The target is an S24 family peptidase.

Target sequence: MVELIESSFNLPRGWMDGITGNIDIEREPVEDSPQMPYVIEVLDAQASAGPGCIVSSEVDETVNSITYDSAGALRLFGNRPAEHIKVITVSGDSMSGTIETGDYIFVDVSKDYFEGDGIYVFSFKGAVLVKRLQFTANGLLVHSDNSKYADWTIGESHEQYLKIIGRVIYSHSVKRFV

Starting binder: MRRRRRRERRREEELEELLKNFAFFKRFFLRGYEKSGGNEKIYEQFRRYEAFFAAAAARIIAQ

Predicted structure:
Amino acid sequence: MVELIESSFNLPRGWMDGITGNIDIEREPVEDSPQMPYVIEVLDAQASAGPGCIVSSEVDETVNSITYDSAGALRLFGNRPAEHIKVITVSGDSMSGTIETGDYIFVDVSKDYFEGDGIYVFSFKGAVLVKRLQFTANGLLVHSDNSKYADWTIGESHEQYLKIIGRVIYSHSVKRFV
Amino acid sequence: MRRRRRRERRREEELEELLKNFAFFKRFFLRGYEKSGGNEKIYEQFRRYEAFFAAAAARIIAQ
């Protein structure tokens, strides 16, 4: 116990035994957090779109990572911790016009609740979807930005099948010219 | 008389469905409000949706 505490706080040996050092009062707060890299995980898009769910076991299948310097991270993610951001690839065209097939979407998975109209990743009856959600007098409207797809509504009787996974912050499109 | 009772029954069914959706909406937003630590922006959106439900109820009652 004592040794674990001393190693965890980088304290001088014997600090817990009542030895009073000149400068062992407490560890100073981290003052220079911009020096730490901001690393976010890119998840296996196929595993996320397989049986139609992003589950913790499949979400833990990281296939890559993206590193940002502190200035870039602040511009893109604000004060969000890196561990809250997951990146997946969109498979399908139901959000075309806004999010194209093959785009990367950046998802804040700490927002596993509805915080207002927006684009969410959520599960419904075991299927994982990326759609625009909006509450209406008729229930939770599930809107596909691609007009080829019909809107539908989640009502009170189906609330138990709905689980918000995260809120889409933005997307990153790749256009190839060669 | 029969048509009036049928219209009244239909209106009651519409209002009941609206109230179920409002209850769902309240639970959904309260869950989000609690998880966010009392985020005022979520509360503001709650008030906006509450107004939508109130207007929908008024239209059903006025039929």
């Amino acid at each position: 116990m004592v040794e674990l505490i001393e190693s965890s706080f980088n304290l001088p040996r014997g600090w817990m035994d009542g030895i009073t050092g000149n400068i062992d009062i407490e560890r100073e707060p981290v003052e220079d957090s911009p020096q730490m890299p901001y690393v976010i995980e890119v998840l296996d898009a196929q595993a996320s779109a397989g049986p139609g769910c992003i589950v913790s076991s499949e979400v833990d299948e990281t296939v890559n990572s993206i590193t940002y310097d502190s200035a870039g991270a602040l511009r893109l993610f604000g004060n969000r911790p890196a561990e809250h951001i997951k990146v997946i690839t969109v498979s399908g065209d139901s959000m075309s016009g806004t999010i194209e097939t093959g785009d990367y979407i950046f998802v804040d998975v700490s927002k596993d609740y509805f915080e207002g109209d927006g684009i969410y990743v959520f599960s419904f009856k075991g299927a994982v979807l990326v759609k625009r959600l909006q509450f209406t007098a008729n229930g939770l409207l599930v809107h596909s930005d691609n007009s080829k797809y019909a809107d539908w509504t989640i009502g009170e009787s189906h609330e138990q099948y709905l689980k918000i996974i995260g809120r889409v912050i933005y997307s990153h499109s790749v256009k190839r010219f060669v | 008389m029969r048509r009036r009772r049928r219209r009244e029954r239909r209106r009651e069914e519409e209002l009941e469905e609206l109230l179920k959706n409002f209850a769902f909406f309240k639970r959904f937003f309260l869950r989000g409000y609690e998880k966010s630590g009392g985020n005022e922006k979520i509360y503001e959106q709650f008030r906006r949706y509450e107004a939508f439900f109130a207007a929908a109820a008024a239209r059903i009652i006025a039929q």

All structures, and all verdicts on whether a mutation strengthens, weakens or preserves binding, are computed rather than measured.

The first mutant changes the binder's Lys35 to Glu and Ala56 to Val, and is predicted to be harmful. Lys35 forms a salt bridge with target Asp112 and rests against target Tyr113, while Ala56 only grazes target Ala137. The mutant cannot be placed reliably, so its contacts are unknown. An acid facing Asp112 is a plausible culprit, though the two mutations are not separated.

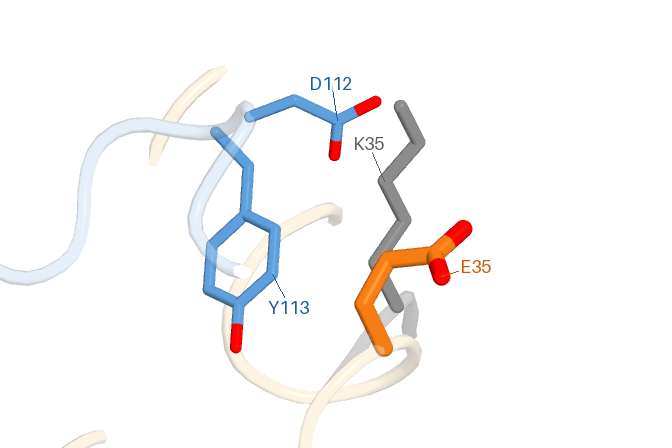
Lys35 to Glu near target Asp112 and Tyr113, with the old side chain gray, the new one orange and target residues blue. Each close-up shows one of several predicted models, with close polar atoms joined by dashes; a bond that most other predictions lack is treated as absent in the text.

Asn39 to Ser with Gln45 to Tyr is predicted to be harmless. Binder position 39, in the loop between the two helices, makes no lasting contact either way. Gln45 touches target Gly116, and the larger tyrosine also reaches target Phe114 and Asp117, hydrogen bonding to the latter. Binder Lys41 comes close to target Arg167, however, and that repulsion may offset the gain. The starting design remains the running best.

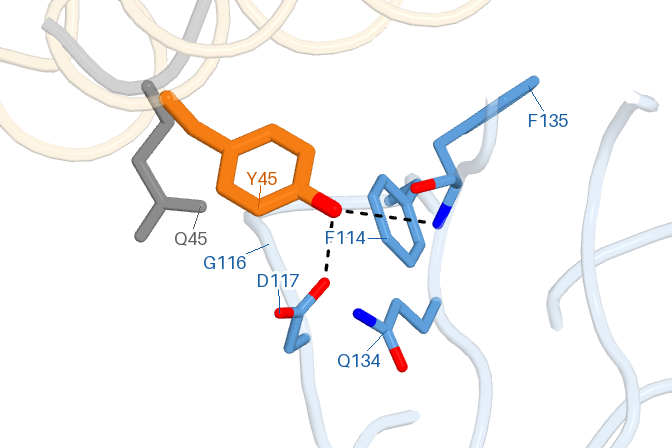
Gln45 to Tyr near target Phe114, Gly116 and Asp117, with the old binder laid onto the new pose.

Phe24 to Leu with Ala56 to Thr is predicted to be helpful. Leu24 keeps the ring's contacts with target Phe135, Gly155 and Glu159 but gives up Ile154 and Glu156, while Thr56 still only brushes target Ala137. The binder shifts, bringing its Asn21 against target Gly139 and its Phe28 toward target Glu159 and away from Ile164. A smaller residue at 24 may let the helix settle better, though neither mutation is tested alone. Both enter the running best.

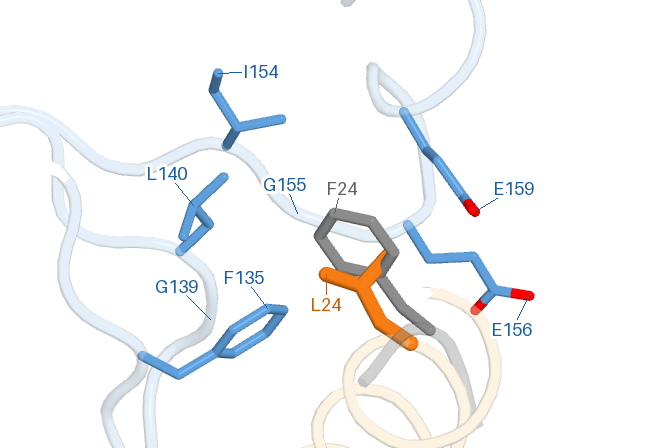
Phe24 to Leu among target Phe135, Ile154, Gly155, Glu156 and Glu159.

For Leu18 to Ala with Phe28 to Val, the predicted effect is harmful. Binder Phe28 sits in a largely hydrophobic patch of target Phe114, Phe135, Leu140, Glu159 and Leu162, where valine reaches only the phenylalanines. Ala18 loses the leucine's contact with target Ala137, the binder moves, and its Tyr49 no longer hydrogen bonds to target Asp117. Both replacements are probably too short to maintain the packing.

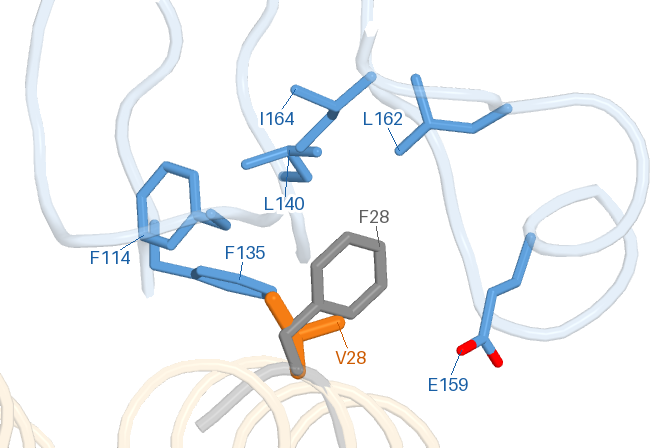
Phe28 to Val beside target Phe114, Phe135, Leu140 and Leu162.

On its own, Phe25 to Trp is predicted to be harmful. Either ring lies against target Phe135, and binder Phe29 even gains contact with target Phe114, so the contacts do not explain the loss. The indole may simply be too bulky here.

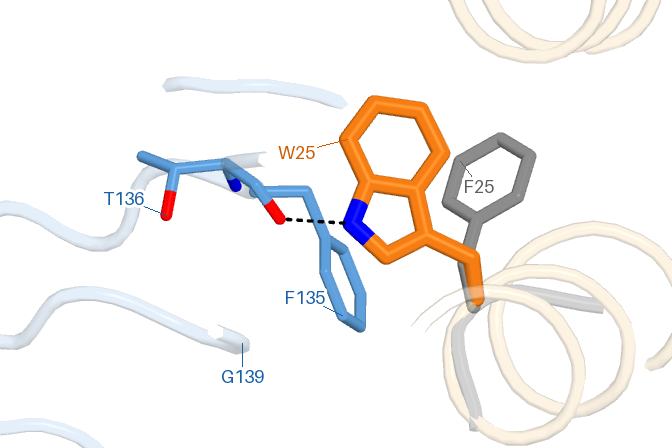
Phe25 to Trp beside target Phe135, Thr136 and Gly139.

Combining Lys35 to Tyr with Ile42 to Met is expected to be harmful. Tyr35 still leans on target Tyr113 but cannot replace the salt bridge to target Asp112, and binder position 42 trades target Glu115 for Tyr113. Binder Phe28 also loses target Phe114 and Leu140. New contacts from binder Tyr49 apparently do not make up for the missing charge pair and looser packing.

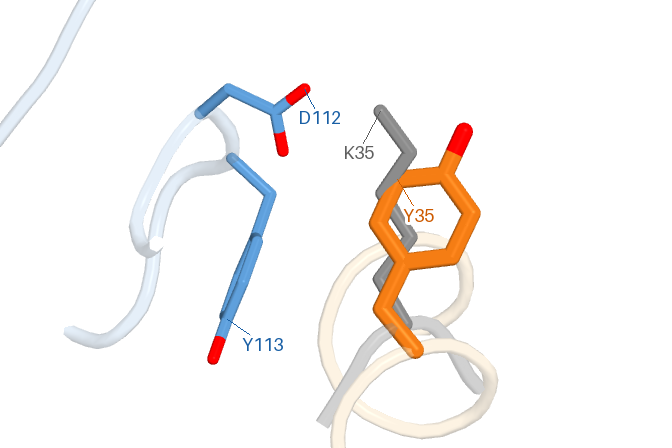
Lys35 to Tyr near target Asp112 and Tyr113, with the old binder laid onto the new pose.

Phe28 to Tyr with Gly32 to Glu is predicted to be very harmful. No trustworthy complex emerges, so any explanation rests on the running best. There, a hydroxyl on binder Phe28 would enter the hydrophobic patch, where it may lack a partner. Binder Gly32 just skims target Tyr113 and Phe114, perhaps leaving no room for a charged side chain. Either mutation could be responsible.

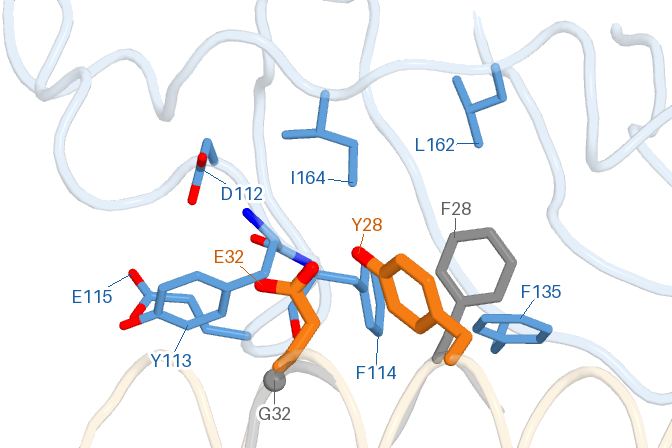
Phe28 to Tyr and Gly32 to Glu, laid onto the earlier design's pose, near target Tyr113, Phe114, Phe135 and Leu162.

The single mutation Tyr49 to Lys is predicted to be helpful. The binder's tyrosine hydrogen bonds to target Asp117 and lies against target Phe135. Lysine keeps that packing, forms a salt bridge with Asp117 and adds a hydrogen bond to the Phe135 backbone. A flexible hydrocarbon stem with a charged tip seems well suited to this mixed surface, and Lys49 joins the running best.

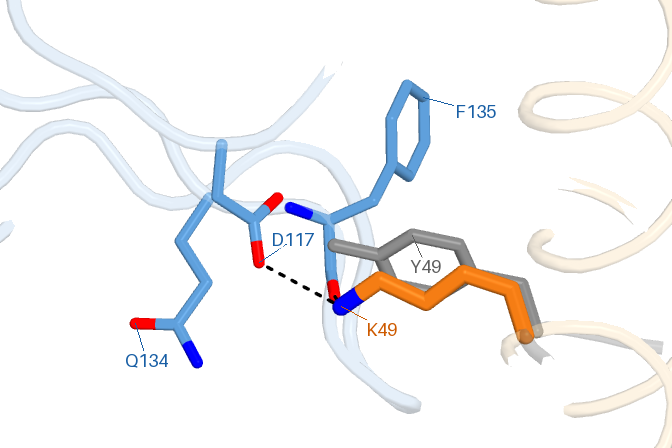
Tyr49 to Lys beside target Asp117, Gln134 and Phe135.

Ser36 to Trp comes out as harmful in the prediction. Both residues touch target Tyr113, but with tryptophan the binder shifts and its Phe28 loses target Phe114 and Leu140. Binder Arg27 gains a salt bridge to target Glu156, and binder Phe29 gains packing, yet disturbing Phe28 probably costs more.

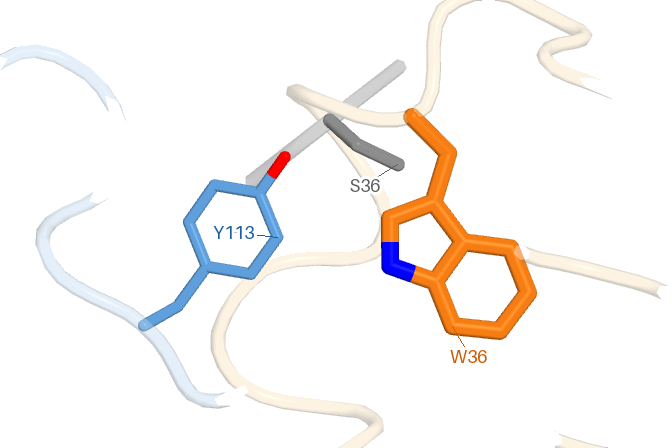
Ser36 to Trp beside target Tyr113.

Ile42 to Gln with Phe53 to Met is predicted to be harmful. Gln42 keeps the isoleucine's contact with target Glu115. Met53 only brushes target Thr136 and Ala137, whereas the ring sits firmly on Ala137, and binder Phe52 loses that alanine too. Thinner packing on this target loop may be the cause, although a cost from the polar residue at 42 is also possible.

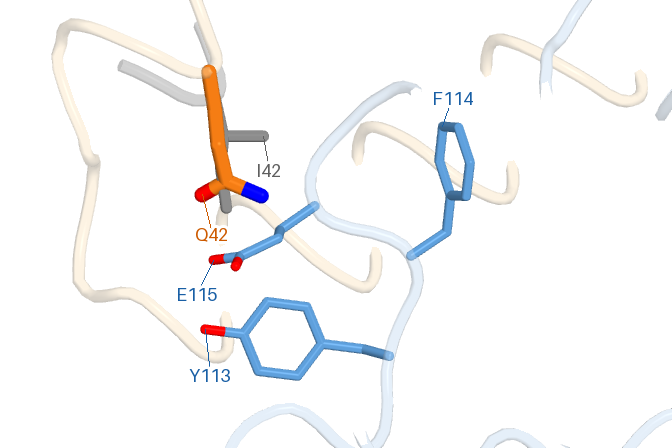
Ile42 to Gln near target Tyr113, Phe114 and Glu115.

Pairing Phe28 to Val with Phe53 to Val is predicted to be severely harmful. The mutant has no dependable placement on the target. It removes the binder's rings from both the hydrophobic patch and target Ala137, and short, branched valines presumably fill neither site. Both mutants carrying Val28 fare badly, though each has a second mutation.

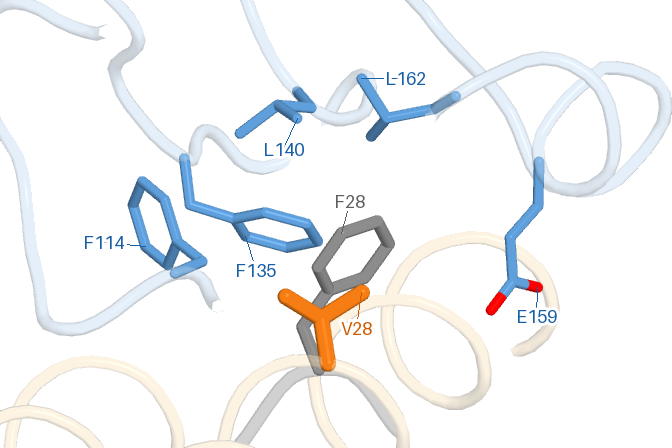
Phe28 to Val among target Phe114, Phe135, Leu140, Glu159 and Leu162.

A strongly harmful effect is predicted for Lys49 to Leu with Phe53 to Met. Leu49 touches target Phe135 and Thr136, but can form neither the salt bridge to target Asp117 nor the hydrogen bond to the Phe135 backbone. Since Met53 here stays against target Ala137, the loss of the lysine's polar contacts is the likelier cause.

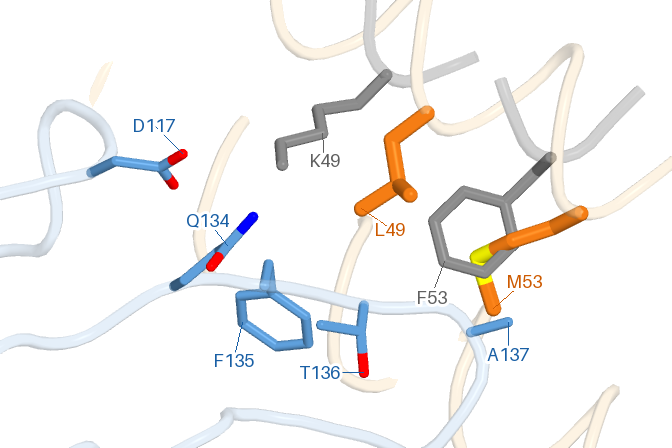
Lys49 to Leu and Phe53 to Met near target Asp117, Phe135, Thr136 and Ala137.

Leu24 to Arg with Phe52 to Val is predicted to be harmful. Arg24 looks attractive, forming a salt bridge with target Glu159 and a hydrogen bond to the backbone of target Ile154. But Val52 loses the ring's contact with target Ala137, and binder Lys49 no longer lies against target Phe135. The new polar contacts, which must compete with water, may not repay the lost packing.

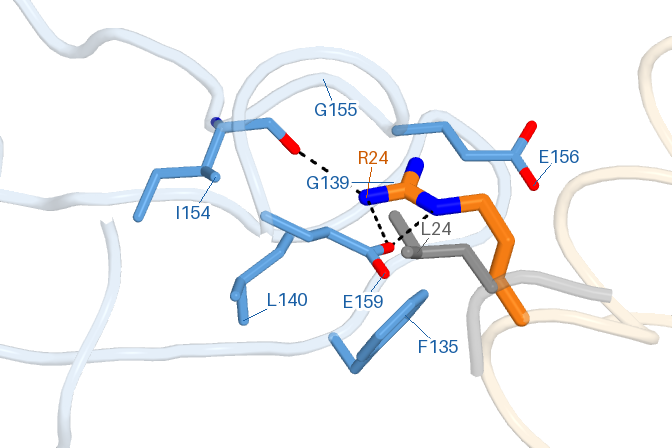
Leu24 to Arg among target Phe135, Ile154, Gly155, Glu156 and Glu159.

Changing Arg2 to His and Glu16 to Ala is expected to be harmless. Neither binder position engages the target steadily before or after, which fits the lack of effect. The running best stays as it is.

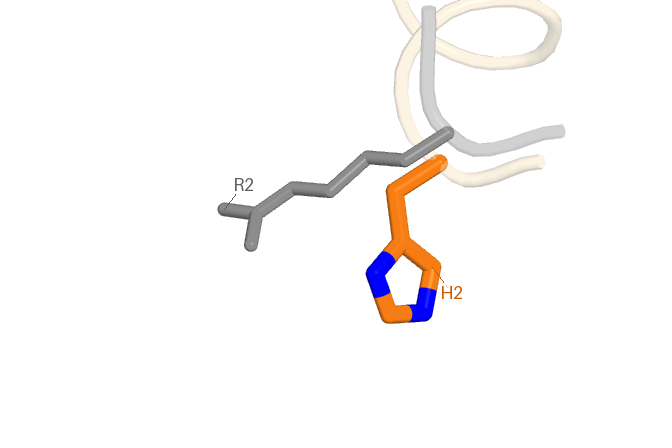
Arg2 to His, with no target residue close enough to be drawn.

Phe25 to Leu with Gln45 to Tyr is predicted to be helpful. Leu25 keeps the contact with target Phe135 using less bulk. Gln45 at this stage hydrogen bonds to the backbone of target Glu115, whereas Tyr45 spreads over target Phe114, Gly116, Asp117 and Phe135, hydrogen bonding to Asp117 and the Phe135 backbone. Binder Lys49 loses its salt bridge but keeps its backbone hydrogen bond. Tyr45 brings no net gain in the earlier mutant, so the benefit may come from Leu25 or from changed surroundings such as Lys49. Both mutations pass into the running best.

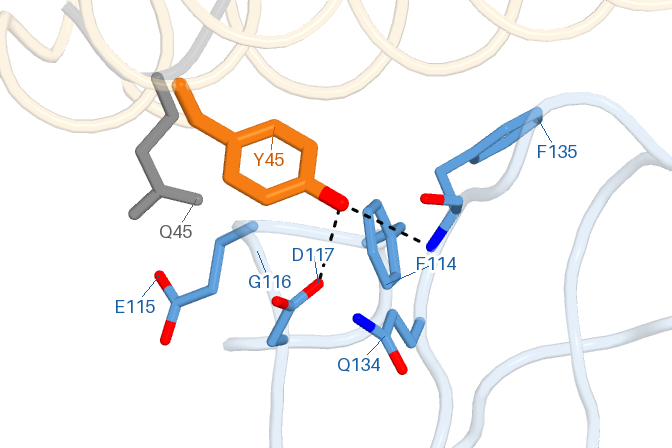
Gln45 to Tyr beside target Phe114, Glu115, Gly116, Asp117 and Phe135.

Lys20 to Arg with Lys49 to Tyr is predicted to be very harmful. Binder position 20 hardly reaches target Glu156 in either form. Tyr49 hydrogen bonds to target Asp117 instead of the backbone of target Phe135, the binder shifts, and its Tyr45 loses target Phe114 and Asp117. The two tyrosines, a helical turn apart, probably compete for the same site.

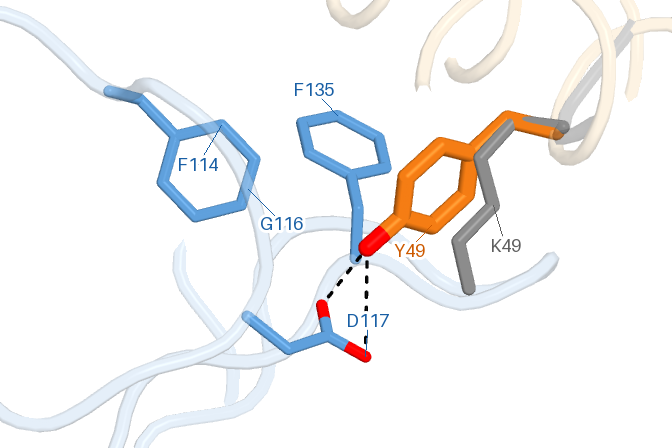
Lys49 to Tyr near target Phe114, Gly116, Asp117 and Phe135, with the old binder laid onto the new pose.

The best design overall carries Phe24 to Leu, Phe25 to Leu, Gln45 to Tyr, Tyr49 to Lys and Ala56 to Thr. It is predicted to bind far better than the start, with a confidently modelled interface.

Final binder: MRRRRRRERRREEELEELLKNFALLKRFFLRGYEKSGGNEKIYEYFRRKEAFFAATAARIIAQ

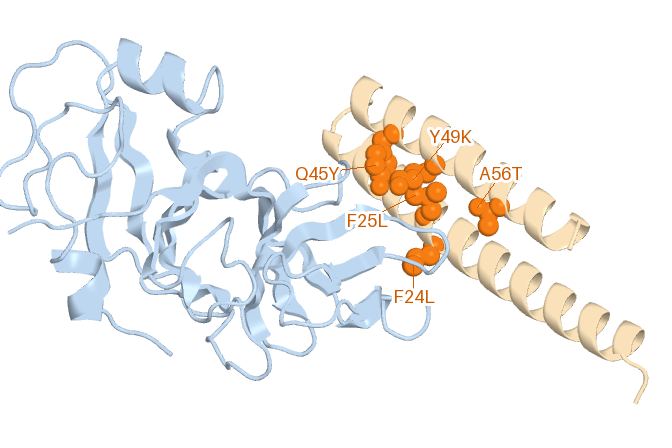
The whole final complex, with the target pale blue, the binder pale orange and side chains that differ from the start as orange spheres.

Against this target, the predictions favor well-fitted hydrophobic packing around target Phe135, edged with positive charges. On the binder's first helix, that means phenylalanine at 28 to reach target Phe114, Leu140 and Leu162, with medium-sized leucines at 24 and 25. Binder Lys35 pairs with target Asp112, and binder Arg27 and Arg31 with target Glu159. On the second helix, they favor tyrosine at 45 together with lysine at 49, both hydrogen bonding to the backbone of target Phe135. Binder Leu18, Asn21, Phe52 and Phe53 cover the target loop around Ala137.

The predictions argue directly against tryptophan at binder positions 25 and 36. On the evidence of paired mutations, they also discourage shrinking Phe28 or giving it a hydroxyl, putting an acid at 32, removing the positive charge at 35 or 49, placing tyrosine at 49 beside Tyr45, and trimming the side chains that cover target Ala137.